Supplementary Note: Sequence edits to an 88-residue minibinder against a bacterial DUF4440 domain-containing protein

The target is a DUF4440 domain-containing protein from Bacteria.

Target sequence: MNKSKILSFILVSSCLLFADDKAEVEDLVKKHYSYQNNKNWKKFVTTLSSDGTMNGDSNGSFWYLQESTVSAWTEGQEPGNKFNFNPRYIEVDVLEKNKVAVAYYYLVGSYTINGVEKNDYRTRVSQIFVKENGEWKVKSGHFTPLHSGSGIPN

Starting binder sequence: GLTPEEKREFVALLIAFAEDLIAKLRSYLATSKTTRERYRKLLEQAQEVHAKAEAAARQGGGVDEDELRELQRQLQRIGGRAMTAAPQ

Structure prediction before any mutation:
């Protein structure tokens, strides 16, 4: 392999890594909610930073630190809990290549949590991601309710 | 560091945080079945931190800032465990 082919490979690899960051984070957002919707808590926690996640929920709570263990996500679950969360119009901003990104999106759907049903769940979300051991992880989230009970405008 | 006034404000926030958690945990306990003992334990923990925050308030501006930050961390962990069943 001559020096020209080695240099071309390095440049192409760098461009693919940058494009990969946005696509990987968008895919992680989709997987994060897919795992929660299916109650696949083993896979769900693999989307979370190993140090836990800092979250502000849509009920105007204070900041909560949620643990990234299966037991932390299963021990508070009543058997009838159901989740149907769908992220829409995901925009990713890579703040530092291979290290830090932010996603902005709308989360829409429904849930049953501890006997309480909500069929018109809609929030505006910002989520922070960090790369740990070569994998993107959710680090923090902030959720703000949308005022209307309707779906996201077309 | 924080000024004495800023410490008093921080303690007031920690008391509000603890009281919000206690109210939520009492509500969850009232409706829980299989998770009742977990919420009872979390409620006891939140009440303990609340008492510590009230004691810190009585110290006024002389309270150790690191103590206040530890109380906040404890409340954040209690809240995180209480809210693992809810989406964000």
């Amino acid at each position: 392999m001559n020096k020209s082919k080695i240099l071309s490979f390095i440049l192409v690899s760098s461009c693919l890594l940058f494009a990969d960051d946005k696509a990987e984070v968008e895919d992680l957002v989709k997987k994060h909610y897919s795992y929660q919707n299916n109650k696949n808590w083993k896979k769900f926690v693999t989307t979370l930073s190993s140090d836990g996640t800092m979250n502000g929920d849509s009920n105007g709570s204070f900041w909560y630190l949620q643990e990234s263990t299966v037991s932390a996500w299963t021990e508070g679950q009543e058997p009838g809990n159901k989740f149907n969360f769908n992220p829409r119009y995901i925009e990713v901003d890579v703040l530092e290549k291979n290290k830090v990104a932010v996603a902005y999106y709308y989360l829409v759907g429904s849930y049953t949590i501890n006997g309480v049903e909500k069929n018109d769940y809609r929030t505006r979300v910002s989520q922070i991601f960090v790369k740990e051991n070569g994998e993107w992880k959710v680090k923090s989230g902030h959720f703000t309710p949308l005022h209307s009970g309707s779906g996201i405008p077309n | 560091g924080l000024t004495p006034e800023e410490k008093r404000e921080f303690v007031a926030l920690l008391i509000a945080f603890a009281e919000d958690l206690i109210a939520k945990l009492r509500s969850y306990l009232a409706t829980s079945k299989t998770t009742r003992e977990r919420y009872r334990k979390l409620l006891e923990q939140a009440q303990e931190v609340h008492a510590k925050a009230e004691a810190a308030a009585r110290q006024g501006g002389g309270v150790d800032e690191d103590e206040l930050r530890e109380l906040q961390r404890q409340l954040q962990r209690i809240g995180g465990r209480a809210m693992t069943a809810a989406p964000q």

All structures and binding effects described here were computed; none was measured.

Trial 1. The edits were T35N and R81Y (T35→N, R81→Y). Binder T35, in the loop before helix 2, packed on target G76 and hydrogen-bonded to E78 through both backbone and side chain; R81, late in helix 3, formed a salt bridge with E67. The pair was predicted to be deleterious, and the working design stayed as it was. N35 bonded to the backbone of G76 instead of to E78, and Y81 kept only a hydrogen bond and packing at E67, with added contact to A72. Neighbouring loop bonds to E78 also disappeared. Losing the positive charge opposite E67 may have contributed, but the edits were not separated.

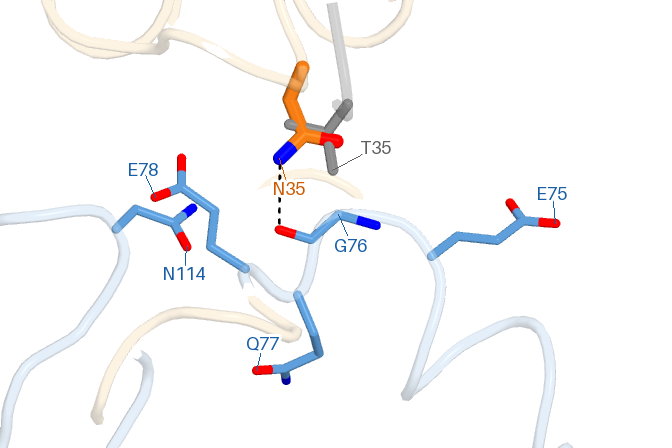
The T35→N edit, with the old side chain in gray, the new one in orange and target residues E75, G76, Q77, E78 and N114 in blue. Throughout, dashed lines are the polar contacts of just the one model drawn; the text goes by what most predictions agree on, which may be fewer bonds.

Trial 2. Here the edits were L13→V and K33→H. L13, in helix 1, packed on target F62, while K33, in the loop before helix 2, reached E78 through its backbone. Together they were predicted to be neutral, so neither was carried forward. V13 had only marginal contact with F62, as might be expected of a shorter side chain, and H33 kept the backbone bond to E78. That bond does not depend on the side chain, which probably explains the tolerance at position 33.

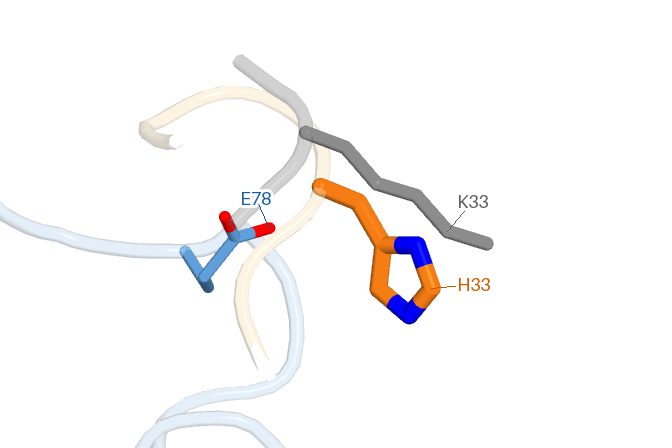
The K33→H edit beside target residue E78.

Trial 3. T35→K was combined with Q76→M. T35 had the G76 and E78 contacts described above; Q76, in helix 3, packed on target M54 and shared a backbone-to-backbone hydrogen bond with L65. By the model, the double mutant was far less likely to bind, and the working design was retained. M76 kept its old contacts and added W63, whereas K35 lost both bonds to E78 and packed on E75. The loss of the E78 bonds is the likelier cause, though the trial did not isolate it.

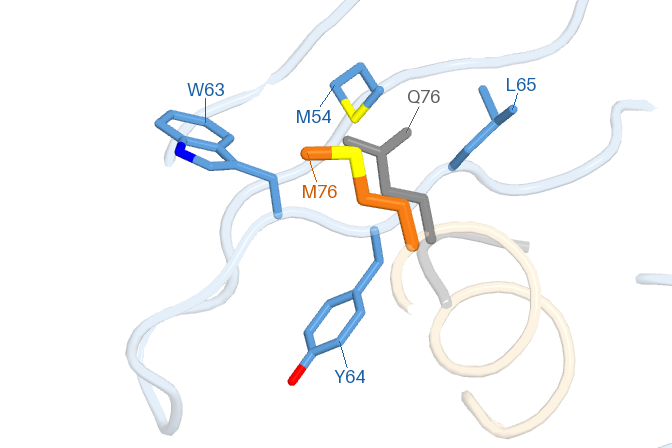
The Q76→M edit, with target residues M54, W63, Y64 and L65.

Trial 4. The edits were G80→W, in helix 3, and Q88→R, at the C-terminal end. G80 lay close to target Y64, L65 and Q66 with little real contact; Q88 packed on N55 and F143, bonded to S58 through its backbone and to Q66 through its side chain. Predicted binding was much weaker, and both edits were dropped. W80 packed on L65, Q66 and W73, and R88 bonded to H32, but L21 lost its packing on Y64 and the loop before helix 2 lost contacts with E78 and P79. A large ring replacing glycine may have disturbed the fit, though R88 could share the blame.

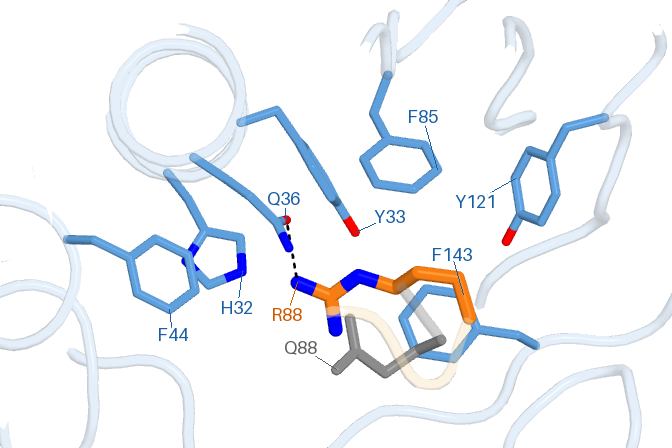
The Q88→R edit, with target residues H32, Y33, Q36, F44, F85, Y121 and F143.

Trial 5. F17→L and Q88→K were made together. F17, in helix 1, packed on target F62 and Y64; Q88 was the same C-terminal residue as in trial 4. The result was inferior by the score, and the working design did not change. L17 held F62 but lost Y64, and L21 lost Y64 as well. K88 packed on Y33, F85 and F143 and kept its backbone bond to S58, but no longer bonded to Q66. The smaller, non-aromatic side chain at position 17 may have weakened the packing, but the effect cannot be assigned to either edit.

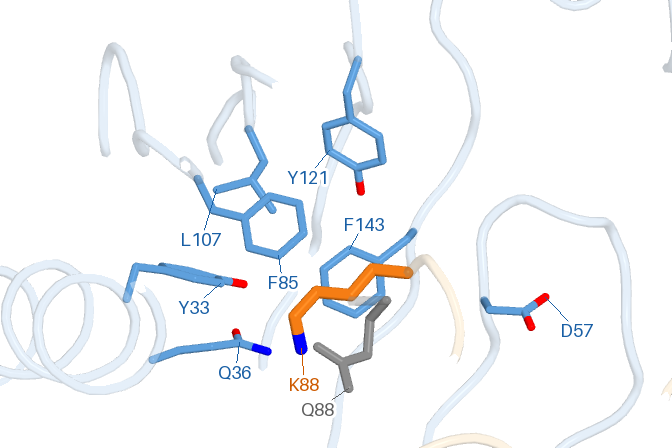
The Q88→K edit, with target residues Y33, Q36, D57, F85, L107, Y121 and F143.

Trial 6. F17→H was tested alone, replacing the helix 1 phenylalanine that packed on target F62 and Y64. It was predicted to impair binding severely and was not kept. The model could not place H17 confidently against the target, so its new contacts are unknown. A smaller, more polar ring probably suits this aromatic patch less well than phenylalanine.

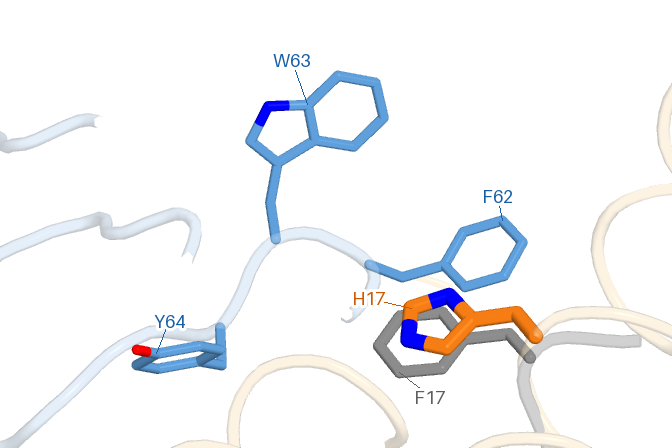
The F17→H edit, with target residues F62, W63 and Y64.

Trial 7. The single edit was M83→Q. M83, near the end of helix 3, packed on target Y64 and bonded to Q66 through its backbone. The change was predicted to be neutral, and methionine stayed. Q83 packed on both Y64 and Q66 but lost the backbone bond. Elsewhere, Q88 lost its bond to Q66 while Y39 gained one to N114. These modest exchanges may have cancelled out.

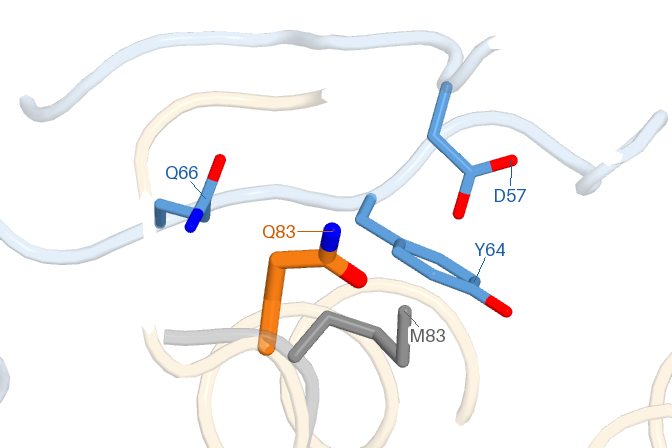
The M83→Q edit, with target residues D57, Y64 and Q66.

Trial 8. A86→F was paired with Q88→N, both in the C-terminal tail. A86 had hardly any contact with target I113; Q88 packed on N55 and F143 and bonded to S58 and Q66. The pair was superior by the score, and both edits entered the working design. F86 packed on I113. N88 bonded to Q36 through its side chain and to S58 and Y121 through its backbone, and packed on F85, L107 and F143. P87 shifted onto Q36 and F83. The larger nonpolar surface at position 86 probably helped, but the share due to each edit is unknown.

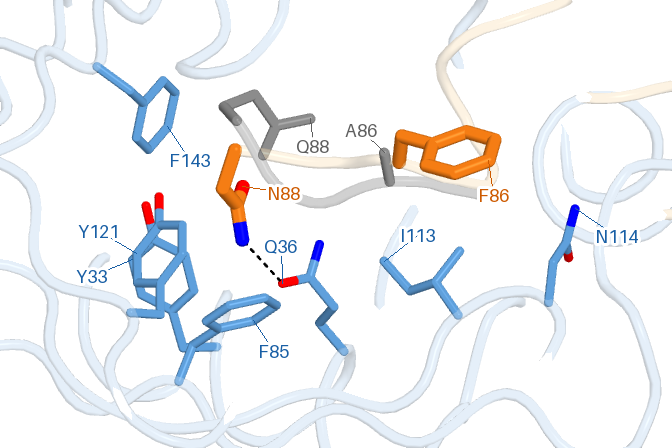
The A86→F and Q88→N edits, with target residues Y33, Q36, F85, I113, N114, Y121 and F143.

Trial 9. P87→D changed the residue between the newly adopted F86 and N88. P87 packed on target Q36 and F83. The edit was predicted to be deleterious, and proline was retained. D87 packed on N55 and Q66 instead, giving up both earlier partners. A charged side chain is likely a poorer match than proline for a site beside F83.

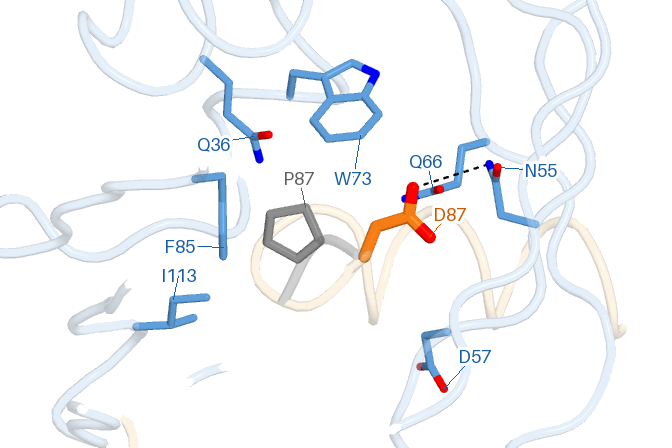
The P87→D edit, with target residues Q36, N55, D57, Q66, W73, F85 and I113.

Trial 10. The edits were T35→L, in the loop before helix 2, and R38→N, early in helix 2. T35 packed on target G76, Q77 and E78 and bonded to E78; R38 packed on E75 and G76 and formed a salt bridge with E75. The double mutant was about as likely to bind as the working design, by the model, and was not adopted. L35 kept the packing without the bonds, and N38 was left with marginal contact to E75. S32 gained a bond to E78, which may have offset part of the loss.

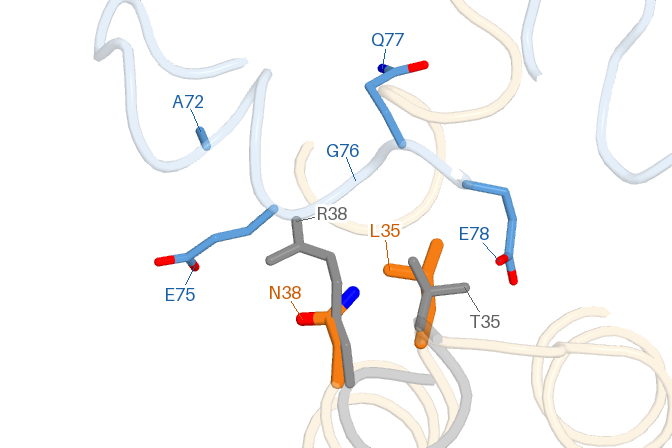
The T35→L and R38→N edits, with target residues A72, E75, G76, Q77 and E78.

Trial 11. K33→E reversed the charge of a loop residue whose backbone bonded to target E78. Predicted binding was essentially unchanged, and lysine stayed. E33 kept the backbone bond even though its negative charge lay close to that of E78. The preserved bond may have compensated for the unfavourable pairing.

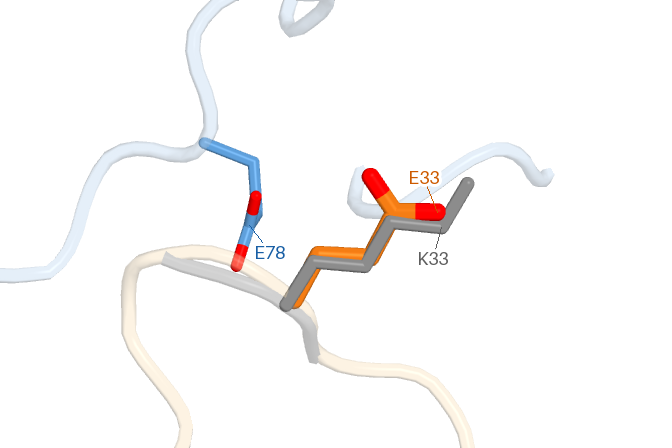
The K33→E edit beside target residue E78.

Trial 12. Y28→E altered a helix 1 residue at the edge of the interface, with only slight contact to target N59 and N114. By the model, the mutant was less likely to bind, and tyrosine was kept. E28 had only slight contact with N114. Y39 lost its bond to the backbone of G76, and T84 lost its packing on A72. The contacts at position 28 itself do not explain the result.

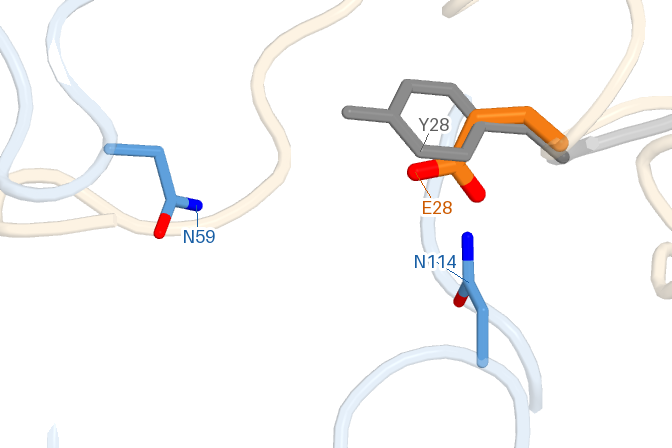
The Y28→E edit, with target residues N59 and N114.

Trial 13. T34→Y and A85→L were combined. T34, in the loop before helix 2, bonded to target E78 through backbone and side chain and packed on P79; A85, just after helix 3, had only loose contact with its surroundings, including I113. The outcome was predicted to be neutral, and the working design stood. Y34 kept the backbone bond and packed on E78 and P79, while L85 packed on I113. T84, however, lost its contacts with A72, and P87 lost Q36. The added packing may have been balanced by those losses.

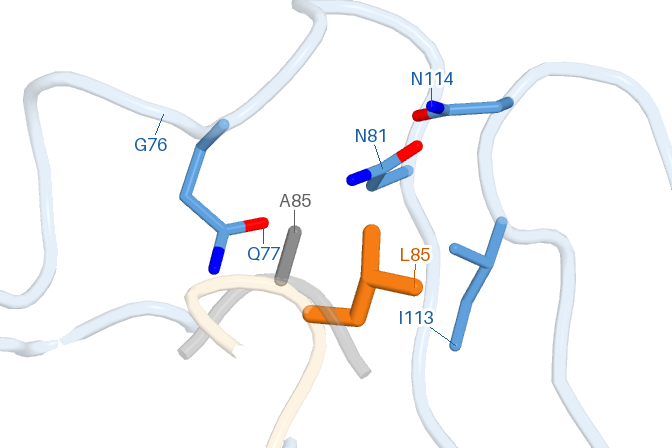
The A85→L edit, with target residues G76, Q77, N81, I113 and N114.

Trial 14. D20→Y and N88→W came together. D20, in helix 1, packed on target F62; N88 bonded to Q36, S58 and Y121 and packed on F85, L107 and F143. The score was about level with that of the working design, which was kept. Y20 bonded to N59 and packed on S61 and F62. W88 packed broadly, on H32, Y33, Q36, F44, F85, L107 and F143, and still bonded to Q36 and S58. P87 lost Q36 and F83, which may have offset the larger aromatic surface.

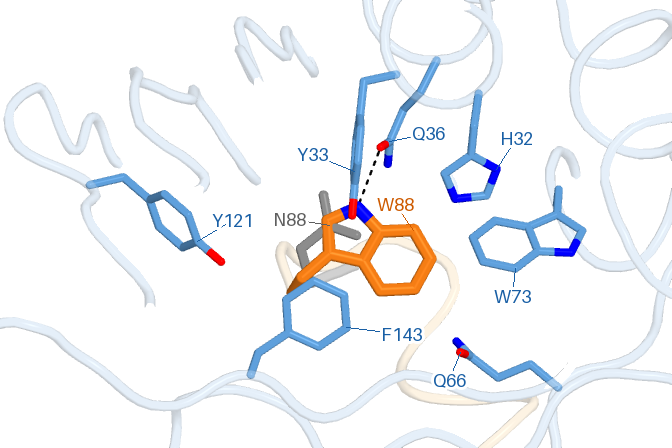
The N88→W edit, with target residues H32, Y33, Q36, Q66, W73, Y121 and F143.

Trial 15. The edits were T34→I and T84→W. T34 had its E78 bonds and P79 packing; T84, at the end of helix 3, bonded to the backbone of target A72 through its side chain and to Q77 through its backbone, and packed on A72 and W73. Together they were predicted to impair binding strongly, and both were discarded. I34 made no lasting contact, and W84 packed on Q77 and I113 instead of A72 and W73. Tryptophan is far bulkier than threonine and cannot replace its hydroxyl, a plausible but unisolated cause.

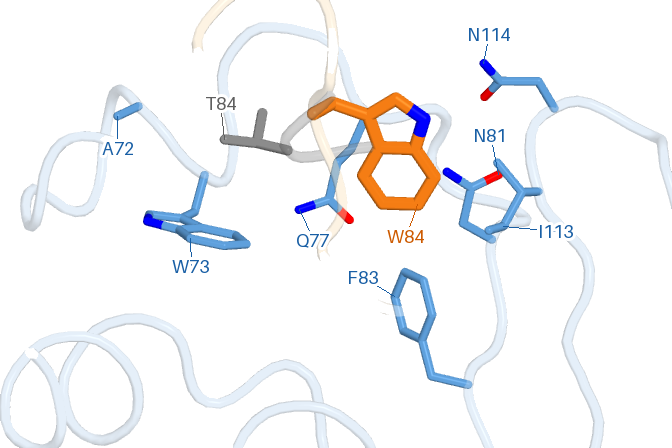
The T84→W edit, with target residues A72, W73, Q77, N81, F83, I113 and N114.

Trial 16. R38→Y was made alone in helix 2. R38 packed on target E75 and G76 and formed a salt bridge with E75. The edit was predicted to improve binding and was carried forward. Y38 packed on the same residues without the salt bridge, and neighbouring Y39 now packed on G76. An aromatic ring may suit this surface better than a charged chain, though the contacts only partly explain the gain.

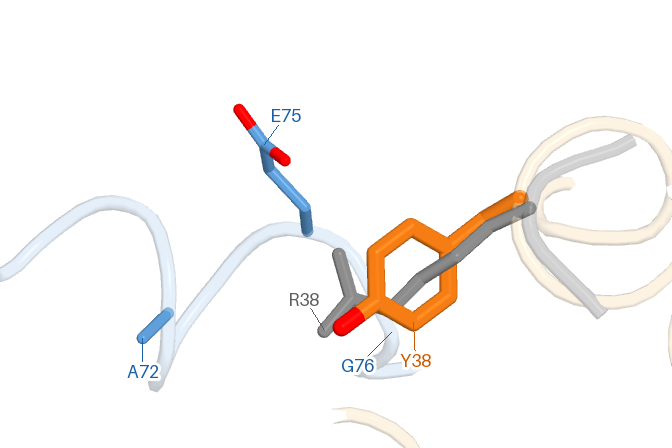
The R38→Y edit, with target residues A72, E75 and G76.

Trial 17. Y39→F removed a hydroxyl from helix 2. Y39 bonded to the backbone of target G76 and packed on the same residue. The edit was predicted to be neutral, and tyrosine remained. F39 kept the packing but not the bond, so the ring probably contributes more here than the hydroxyl.

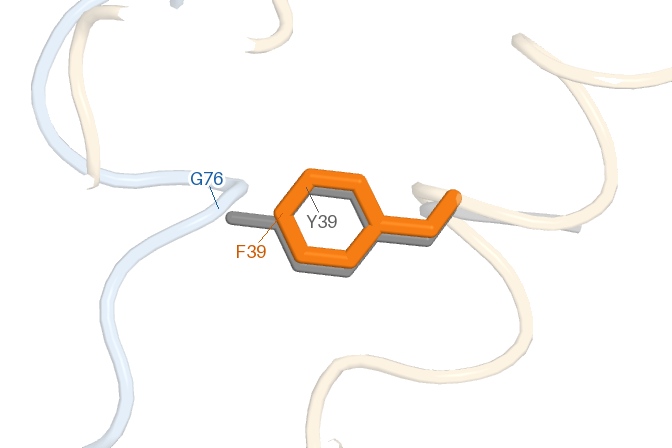
The Y39→F edit beside target residue G76.

The best design overall was therefore the one reached in trial 16, carrying R38→Y, A86→F and Q88→N. Its predicted binding was far stronger than that of the starting design.

Final binder sequence: GLTPEEKREFVALLIAFAEDLIAKLRSYLATSKTTREYYRKLLEQAQEVHAKAEAAARQGGGVDEDELRELQRQLQRIGGRAMTAFPN

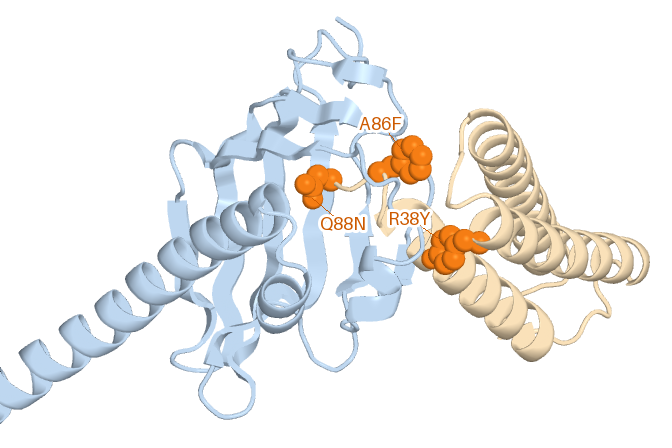
The whole final complex, with the target in pale blue, the binder in pale orange and the side chains that differ from the start as orange spheres.

What this target wants from a binder. The predictions favor an aromatic side chain at position 17, against target F62 and Y64: histidine alone was strongly unfavorable, and leucine was unfavorable alongside another edit. They also favor tyrosine at 38, over E75 and G76, and an aromatic ring at 39, where the hydroxyl appears dispensable. In the tail, proline at 87 is preferred to aspartate. Phenylalanine at 86, against I113, and asparagine at 88, near Q36 and F143, are favored as a pair; tryptophan at 88 was tolerated in company, while lysine and arginine appeared only in weaker combinations.

In the loop before helix 2, the backbone bond from position 33 to E78 seems to matter more than the side chain, since histidine and glutamate were both tolerated. Threonine at 35 remains a sound choice, although leucine was tolerated in combination. In helix 3, a small residue at 80, threonine at 84 and a positive charge at 81 opposite E67 are reasonable to keep, but each was tested only alongside another edit. The predictions advise against glutamate at 28, for reasons the contacts leave open, and suggest caution with tryptophan at 80 or 84.